Variants of a minibinder against a Ligilactobacillus HicB-like antitoxin

The target was the HicB-like antitoxin of toxin-antitoxin system domain-containing protein from Ligilactobacillus.

Target sequence: MEETFVAYPIVITPEKNNEYYQYLVFLPDFGTYCQANSIIEALRVAVKFIRDYALTNELPPMKLELPHSIGEQLVTFVNLEMSN

Starting minibinder sequence: MIHFTPEQFDIQLILIKLLLKEYRESDDPEEREEIAGFVHAIKDMMIEGSNPEPEKLQELYDLAAQV

Co-folded model of the target and the binder:
Amino acid sequence: MEETFVAYPIVITPEKNNEYYQYLVFLPDFGTYCQANSIIEALRVAVKFIRDYALTNELPPMKLELPHSIGEQLVTFVNLEMSN
Amino acid sequence: MIHFTPEQFDIQLILIKLLLKEYRESDDPEEREEIAGFVHAIKDMMIEGSNPEPEKLQELYDLAAQV
């Protein structure tokens, strides 16, 4: 069994004055949004989404291309280890 | 194999710094343990996936030592 790590872009946008969540989390290669109240929660929900996605789908190609940051967005990677 | 550019390495240092801020502000032992786990996992992947300048590598180790 070969273990590999993968990395995908994650876009974390602060949502000032939002009563229900502090950050909007976007995974561009998956076309999905999540909500979070902290950076650690943003990473946790992103990792969970990707692992769940991989149960029934082939993961998108890892191009390591980051979108440009707009305003106060944090554009970085979410990293995780996958078993093959 | 993943290879991060120097810019991609630096962006992940920023992420670690944000996680450290949350670690220092957290009173929840389970949250602190989760943050520490993420910081070390990110550090390990950054080391495996890049060949940074010695000063940058030292910065990464110094940051990870805070958890």
């Amino acid at each position: 069994m070969e273990e590999t790590f993968v990395a995908y872009p994650i876009v974390i946008t602060p949502e000032k004055n939002n009563e229900y969540y502090q950050y909007l989390v976007f995974l561009p290669d998956f076309g999905t949004y999540c909500q979070a109240n902290s950076i650690i929660e943003a990473l946790r929900v992103a990792v969970k989404f990707i692992r769940d996605y991989a149960l029934t789908n082939e993961l998108p190609p890892m191009k390591l291309e980051l979108p440009h940051s707009i305003g106060e967005q944090l554009v970085t990677f979410v990293n995780l280890e996958m078993s093959n | 194999m993943i290879h991060f550019t120097p810019e991609q390495f630096d962006i992940q240092l920023i992420l670690i710094k944000l996680l450290l801020k949350e670690y220092r502000e957290s009173d929840d032992p389970e949250e602190r343990e989760e943050i520490a786990g993420f910081v070390h996992a990110i550090k390990d992947m950054m080391i495996e996936g890049s060949n940074p300048e010695p000063e940058k590598l030292q910065e990464l180790y110094d940051l990870a030592a805070q958890v």

Every structure and binding outcome described here was predicted by computation, and none was measured.

F38Y, in the binder's second helix, was expected to bind about as well as the starting design, which served as the baseline. Phe38 had rested against target Ile40, Leu43 and Val47. Tyr38 kept Leu43 and reached target Asn79, hydrogen bonding to its backbone, which may have offset the lost hydrophobic packing. The swap was not kept.

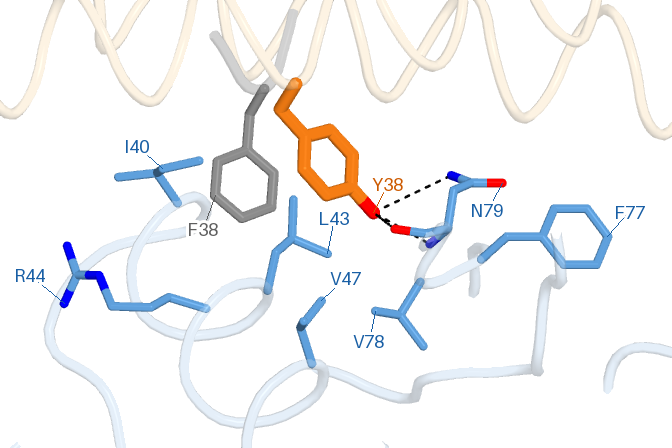
F38Y with target Ile40, Leu43, Val47 and Asn79, showing the old side chain in gray, the new one in orange and target residues in blue. Throughout, dashed lines are the polar contacts of just the one model drawn; the text follows the consensus of the predictions, so the two can differ.

E31D, also in the second helix, left predicted binding about level with the baseline and was set aside. Glu31 had leaned on target Ile40, whereas the shorter Asp31 only grazed it, suggesting that this contact contributed little.

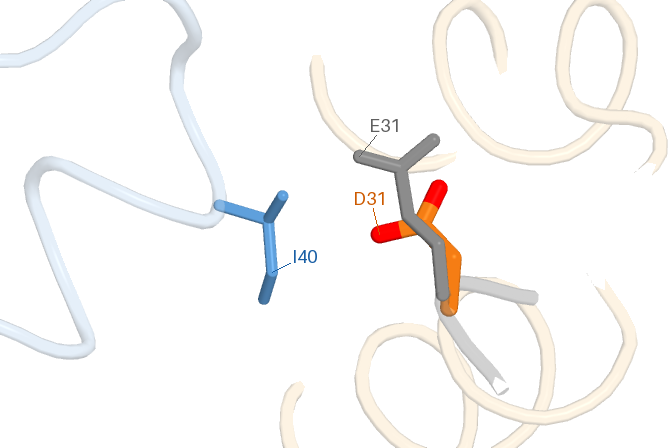
E31D beside target Ile40.

The design with L15F, in the first helix, was expected to be neither a stronger nor a weaker binder. Leu15 had touched target Leu43 and Thr76, and the larger ring added Ile12, Ile39 and Leu74. However, the binder's N-terminal contacts rearranged and its Gln8 lost a hydrogen bond to the backbone of target Leu64, possibly cancelling the gain. Leu15 stayed.

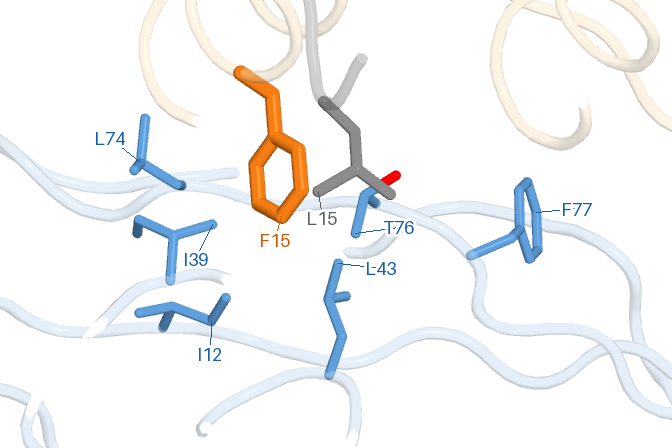
L15F among target Ile12, Ile39, Leu43, Leu74 and Thr76.

Farther along that helix, E22F made no real difference to expected binding. Glu22 had sat against target Ser38 and Ile39 and hydrogen bonded to the backbone of Ile39 and Ile40, as carboxylates often do at the start of a helix. Phe22 packed against Ile39 and Ile40 instead, apparently an even trade, and was not adopted.

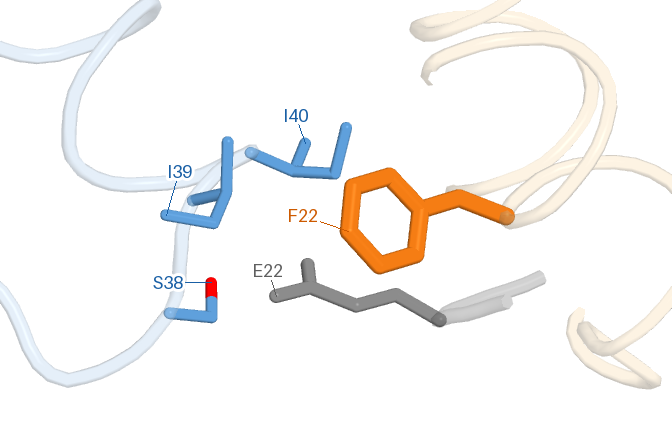
E22F next to target Ser38, Ile39 and Ile40.

With I2Y, in the N-terminal loop, the design was expected to match the baseline, which therefore stood. Ile2 had contacted target Phe5, Val6 and Met62, while Tyr2 retained only Met62. Binder Phe4 gained a contact with target Leu64, so the loop seemed able to compensate.

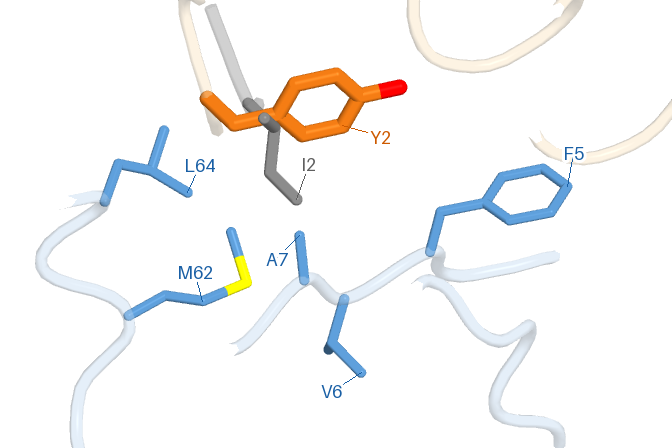
I2Y with target Phe5, Val6, Met62 and Leu64.

L15W was expected to give a much weaker binder and was dropped. Beyond leucine's contacts with target Leu43 and Thr76, Trp15 reached Ile12, Ile39, Leu74 and Val75 and hydrogen bonded to the Val75 backbone. Yet the binder shifted, its Ile2 left target Val6 and Met62, and its Gln8 lost the bond to target Leu64. Phenylalanine had caused those same losses without penalty, so the likelier problem was fitting the bulkier indole between the two proteins.

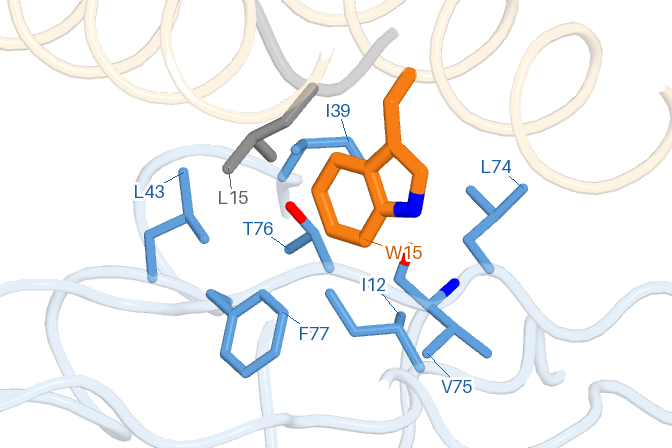
L15W among target Ile12, Ile39, Leu43, Leu74, Val75 and Thr76.

The E31M design was predicted to be a comparable binder to the baseline and did not replace it. Met31 lay against target Ile40 just as glutamate had, which suggested that this second-helix position did not need a charge.

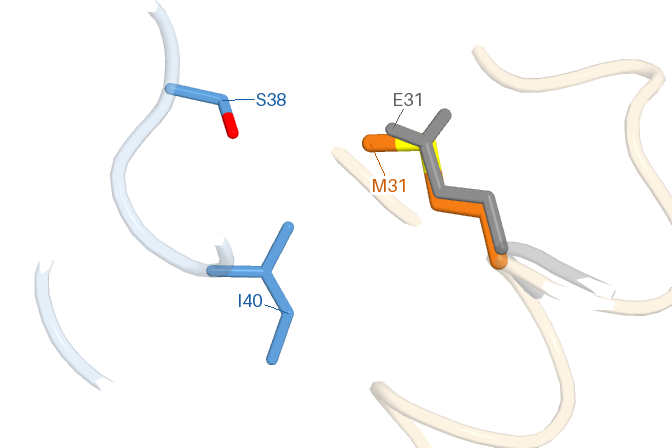
E31M near target Ser38 and Ile40.

I42R, in the second helix, also left expected binding essentially unchanged. Ile42 had only brushed target Asn79, while the long Arg42 hydrogen bonded to the backbone of target Phe77. The binder moved and exchanged several contacts near its N-terminus, so the new bond came with losses elsewhere. Ile42 was retained.

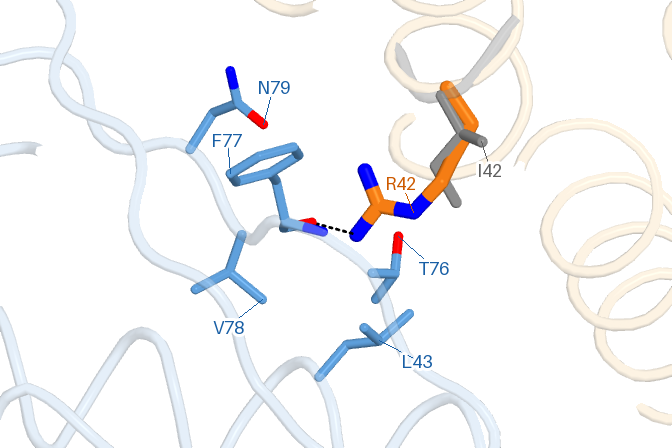
I42R with target Phe77 and Asn79, the old binder overlaid on the new pose.

For M45Q, later in the second helix, the expectation was a binder of similar strength. Gln45 preserved methionine's contacts with target Phe5 and Asn79 and added a hydrogen bond to the backbone of target Val6. That bond may only have repaid the cost of taking an amide out of water. The swap was left out.

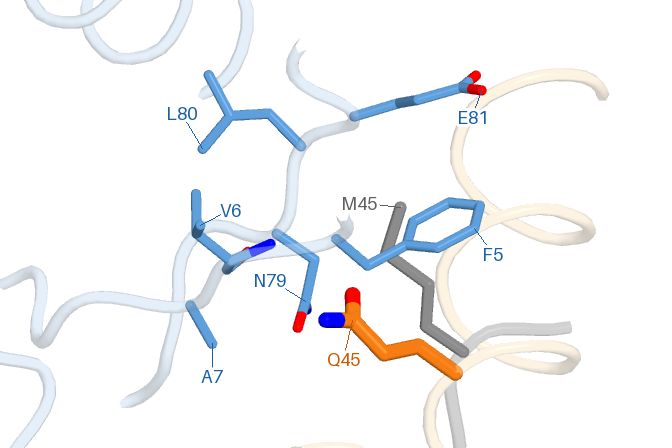
M45Q beside target Phe5, Val6 and Asn79.

I2V was expected to bind on a par with the baseline and was not carried forward. The smaller Val2 kept target Met62 and traded Phe5 and Val6 for Ala7. Like tyrosine, it suggested that this loop position needed no exact fit.

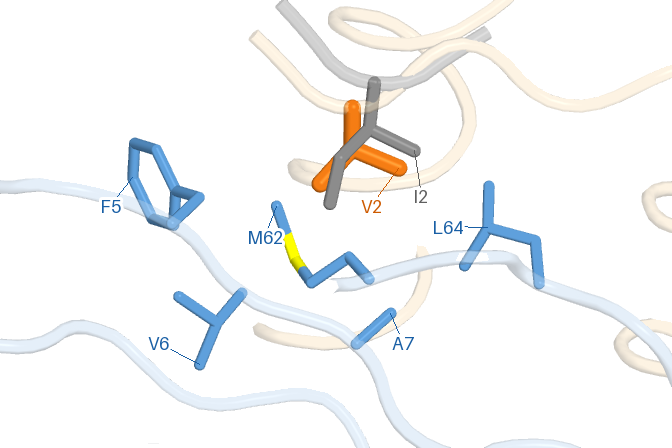
I2V with target Phe5, Val6, Ala7 and Met62.

M45S brought no appreciable change in predicted binding, so Met45 remained. Despite its small size, Ser45 still touched target Phe5 and Asn79, and it hydrogen bonded to the latter. A long hydrophobic side chain appeared unnecessary here.

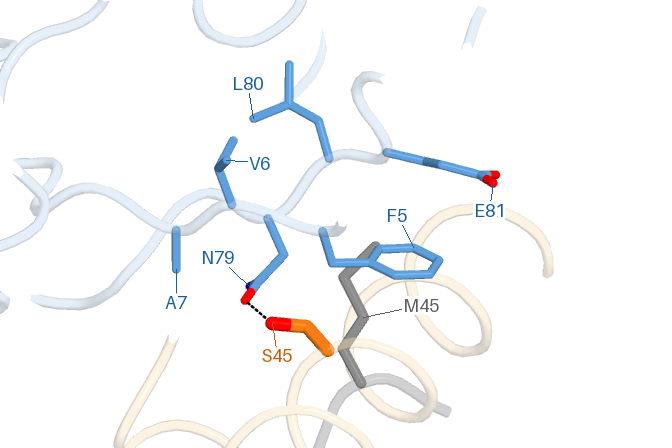
M45S beside target Phe5 and Asn79.

The H3Y design, altered in the N-terminal loop, was expected to be about as strong a binder as the baseline. Both histidine and tyrosine made only glancing contact with target Leu64, probably leaving the ring little to influence. His3 stayed.

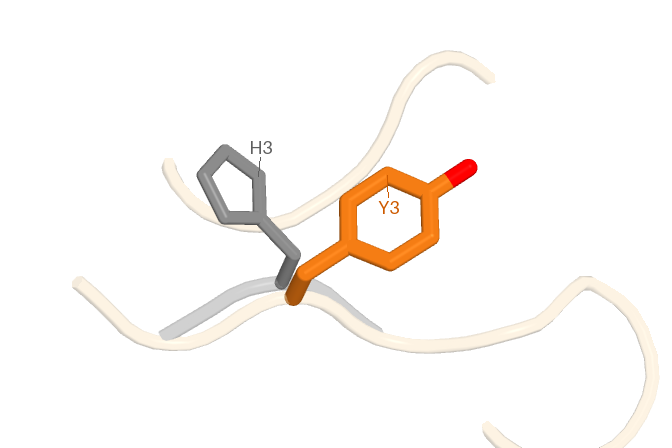
H3Y, with no target residue near enough to be drawn.

L15Y was expected to make a weaker binder and was rejected. Of leucine's partners, Tyr15 kept target Thr76 but lost Leu43, and the binder changed position. Since phenylalanine had been tolerated, the added hydroxyl was the probable cause, being poorly suited to this largely hydrophobic patch.

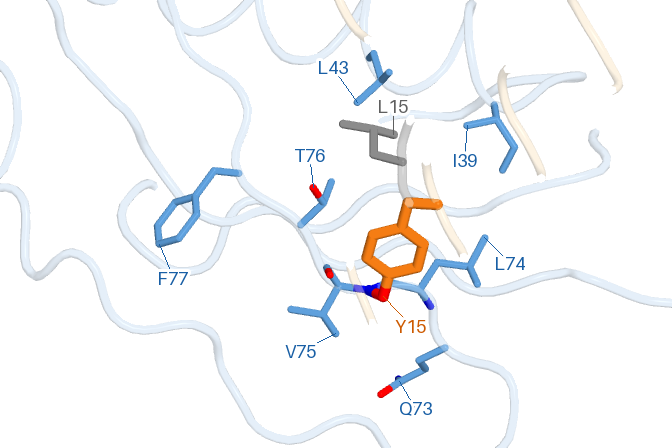
L15Y among target Ile39, Leu43, Val75 and Thr76.

Predicted binding held steady with E34V, in the second helix, and the baseline stood. Glu34 had contacted target Ile40 and formed a salt bridge with target Arg44. Val34 packed against both, so nonpolar contact seemed able to stand in for the charge pair.

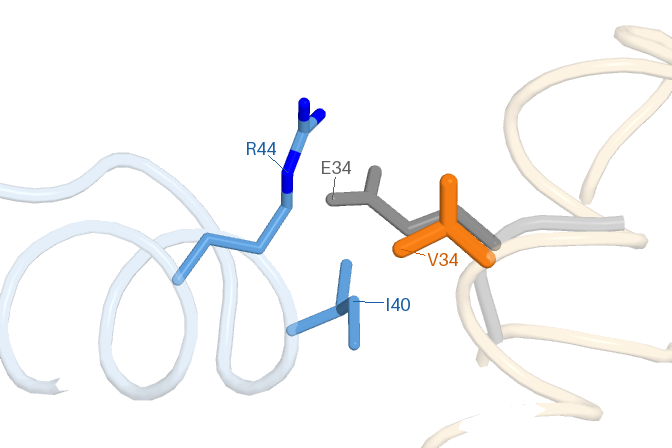
E34V with target Ile40 and Arg44.

The design carrying L19D, in the first helix, was expected to be a far weaker binder and was discarded. Leu19 had nestled against Ile39, Ile40 and Leu43 on the target's helix. With Asp19, the binder could not be placed reliably, so no new contacts could be read. A short, charged side chain would probably both lose that packing and be costly to bury.

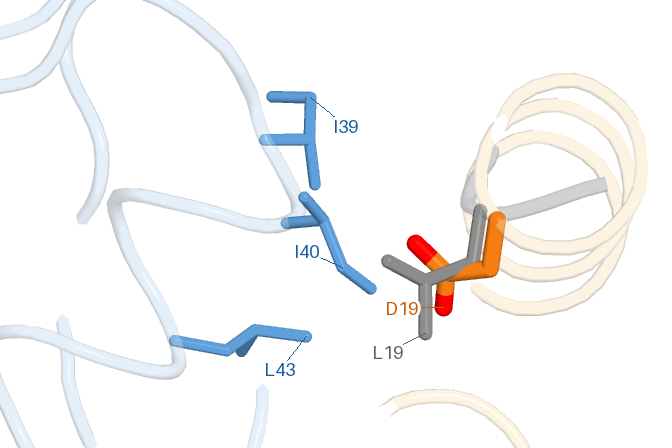
L19D with target Ile39, Ile40 and Leu43.

M1S, at the binder's N-terminus, was expected to give a stronger binder. Neither Met1 nor Ser1 touched the target consistently, so the contacts did not explain the gain. This design became the baseline, and Ser1 was carried forward.

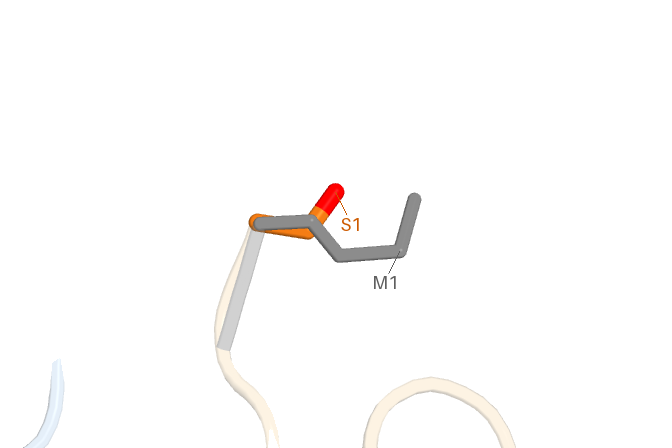
M1S, with no target residue within drawing range.

Added to that baseline, E31I was expected to yield a much weaker binder and was not kept. Glu31 had rested on target Ile40, but Ile31 merely skimmed target Arg44. Binder Ile2, Gln8 and Ile11 also lost contacts with target Val6, Phe77 and Thr76, respectively. Methionine had removed the charge and aspartate most of the Ile40 contact without harm, so isoleucine's branching near the backbone may have been what fitted poorly in the second helix.

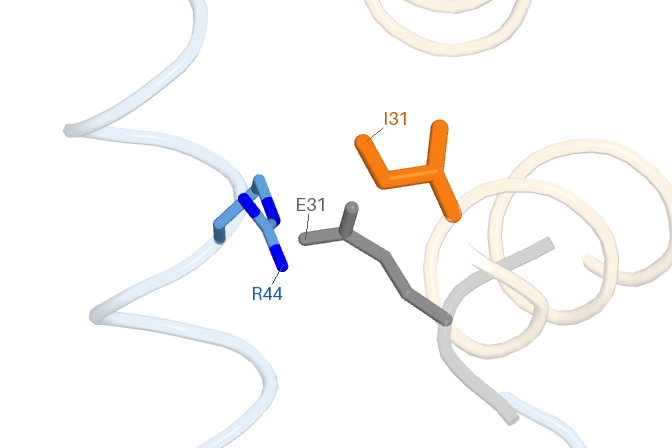
E31I near target Arg44, the old binder overlaid on the new pose.

Q58R, in the third helix, was expected to be no stronger or weaker a binder than the baseline. Neither side chain made lasting contact with the target, so the added charge had no evident partner there. Gln58 was retained.

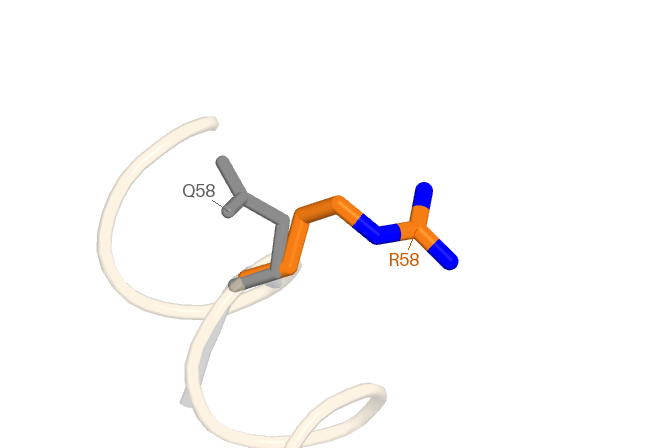
Q58R, with no target residue close enough to show.

With Q12N, in the first helix, the design was expected to be a stronger binder, and it became the baseline. Gln12 had lain against target Phe77 and hydrogen bonded to Asn79. Asn12, shorter by one carbon, instead bonded to the backbone of target Val75 and to Thr76, against which it also packed. The binder shifted, giving up the contacts of its Ile2 with target Val6 and Met62 and the bond from its Gln8 to target Leu64. In return, binder Ile2 met target Phe77, binder Phe4 met target Leu66, and the backbones of binder His3 and target Leu64 formed a hydrogen bond. The shorter amide may have let the helix sit more favorably along the target's strand.

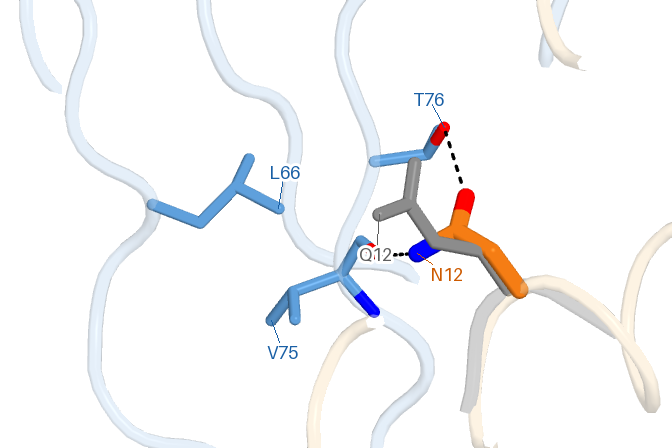
Q12N with target Leu66, Val75 and Thr76, the old binder overlaid on the new pose.

The best design overall combined M1S and Q12N. It was expected to be a far stronger binder than the starting design, and its interface was modelled with confidence.

Its sequence: SIHFTPEQFDINLILIKLLLKEYRESDDPEEREEIAGFVHAIKDMMIEGSNPEPEKLQELYDLAAQV

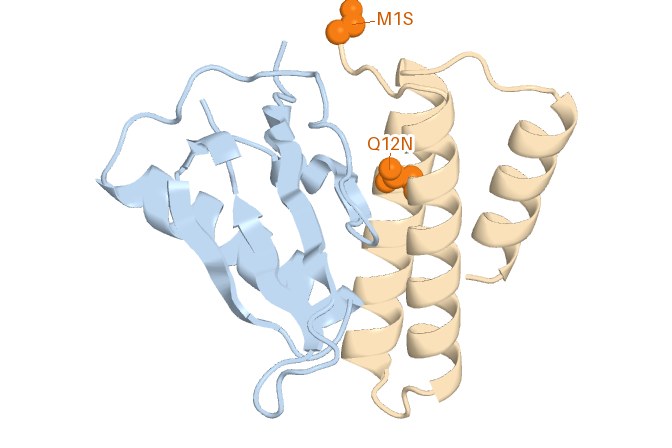
The whole complex, with the target in pale blue, the binder in pale orange and the side chains changed by M1S and Q12N as orange spheres.

Taken together, the predictions favored a hydrophobic face against the target helix bearing Ile39, Ile40, Leu43 and Val47, supplied by binder Leu15, Leu18, Leu19, Ile35 and Phe38. Around it, binder Glu22 bonded to the backbone at the start of that helix, and binder Glu31 and Glu34 paired with target Arg44, although each glutamate had individually tolerated a nonpolar replacement.

Along the target strand from Leu74 to Asn79, the predictions favored a short hydrogen-bonding amide at binder position 12, with Ile11 packing beside it and either methionine or a neutral polar residue at 45. The target loop at Leu64 and Leu66 was met by binder Ile2 and Phe4 and by hydrogen bonds from binder Gln8 and the His3 backbone. Serine was preferred to methionine at position 1 for no visible reason. The binder swaps that the predictions disfavored were a charged aspartate at 19, tryptophan or tyrosine at 15, where leucine and phenylalanine both served, and isoleucine at 31.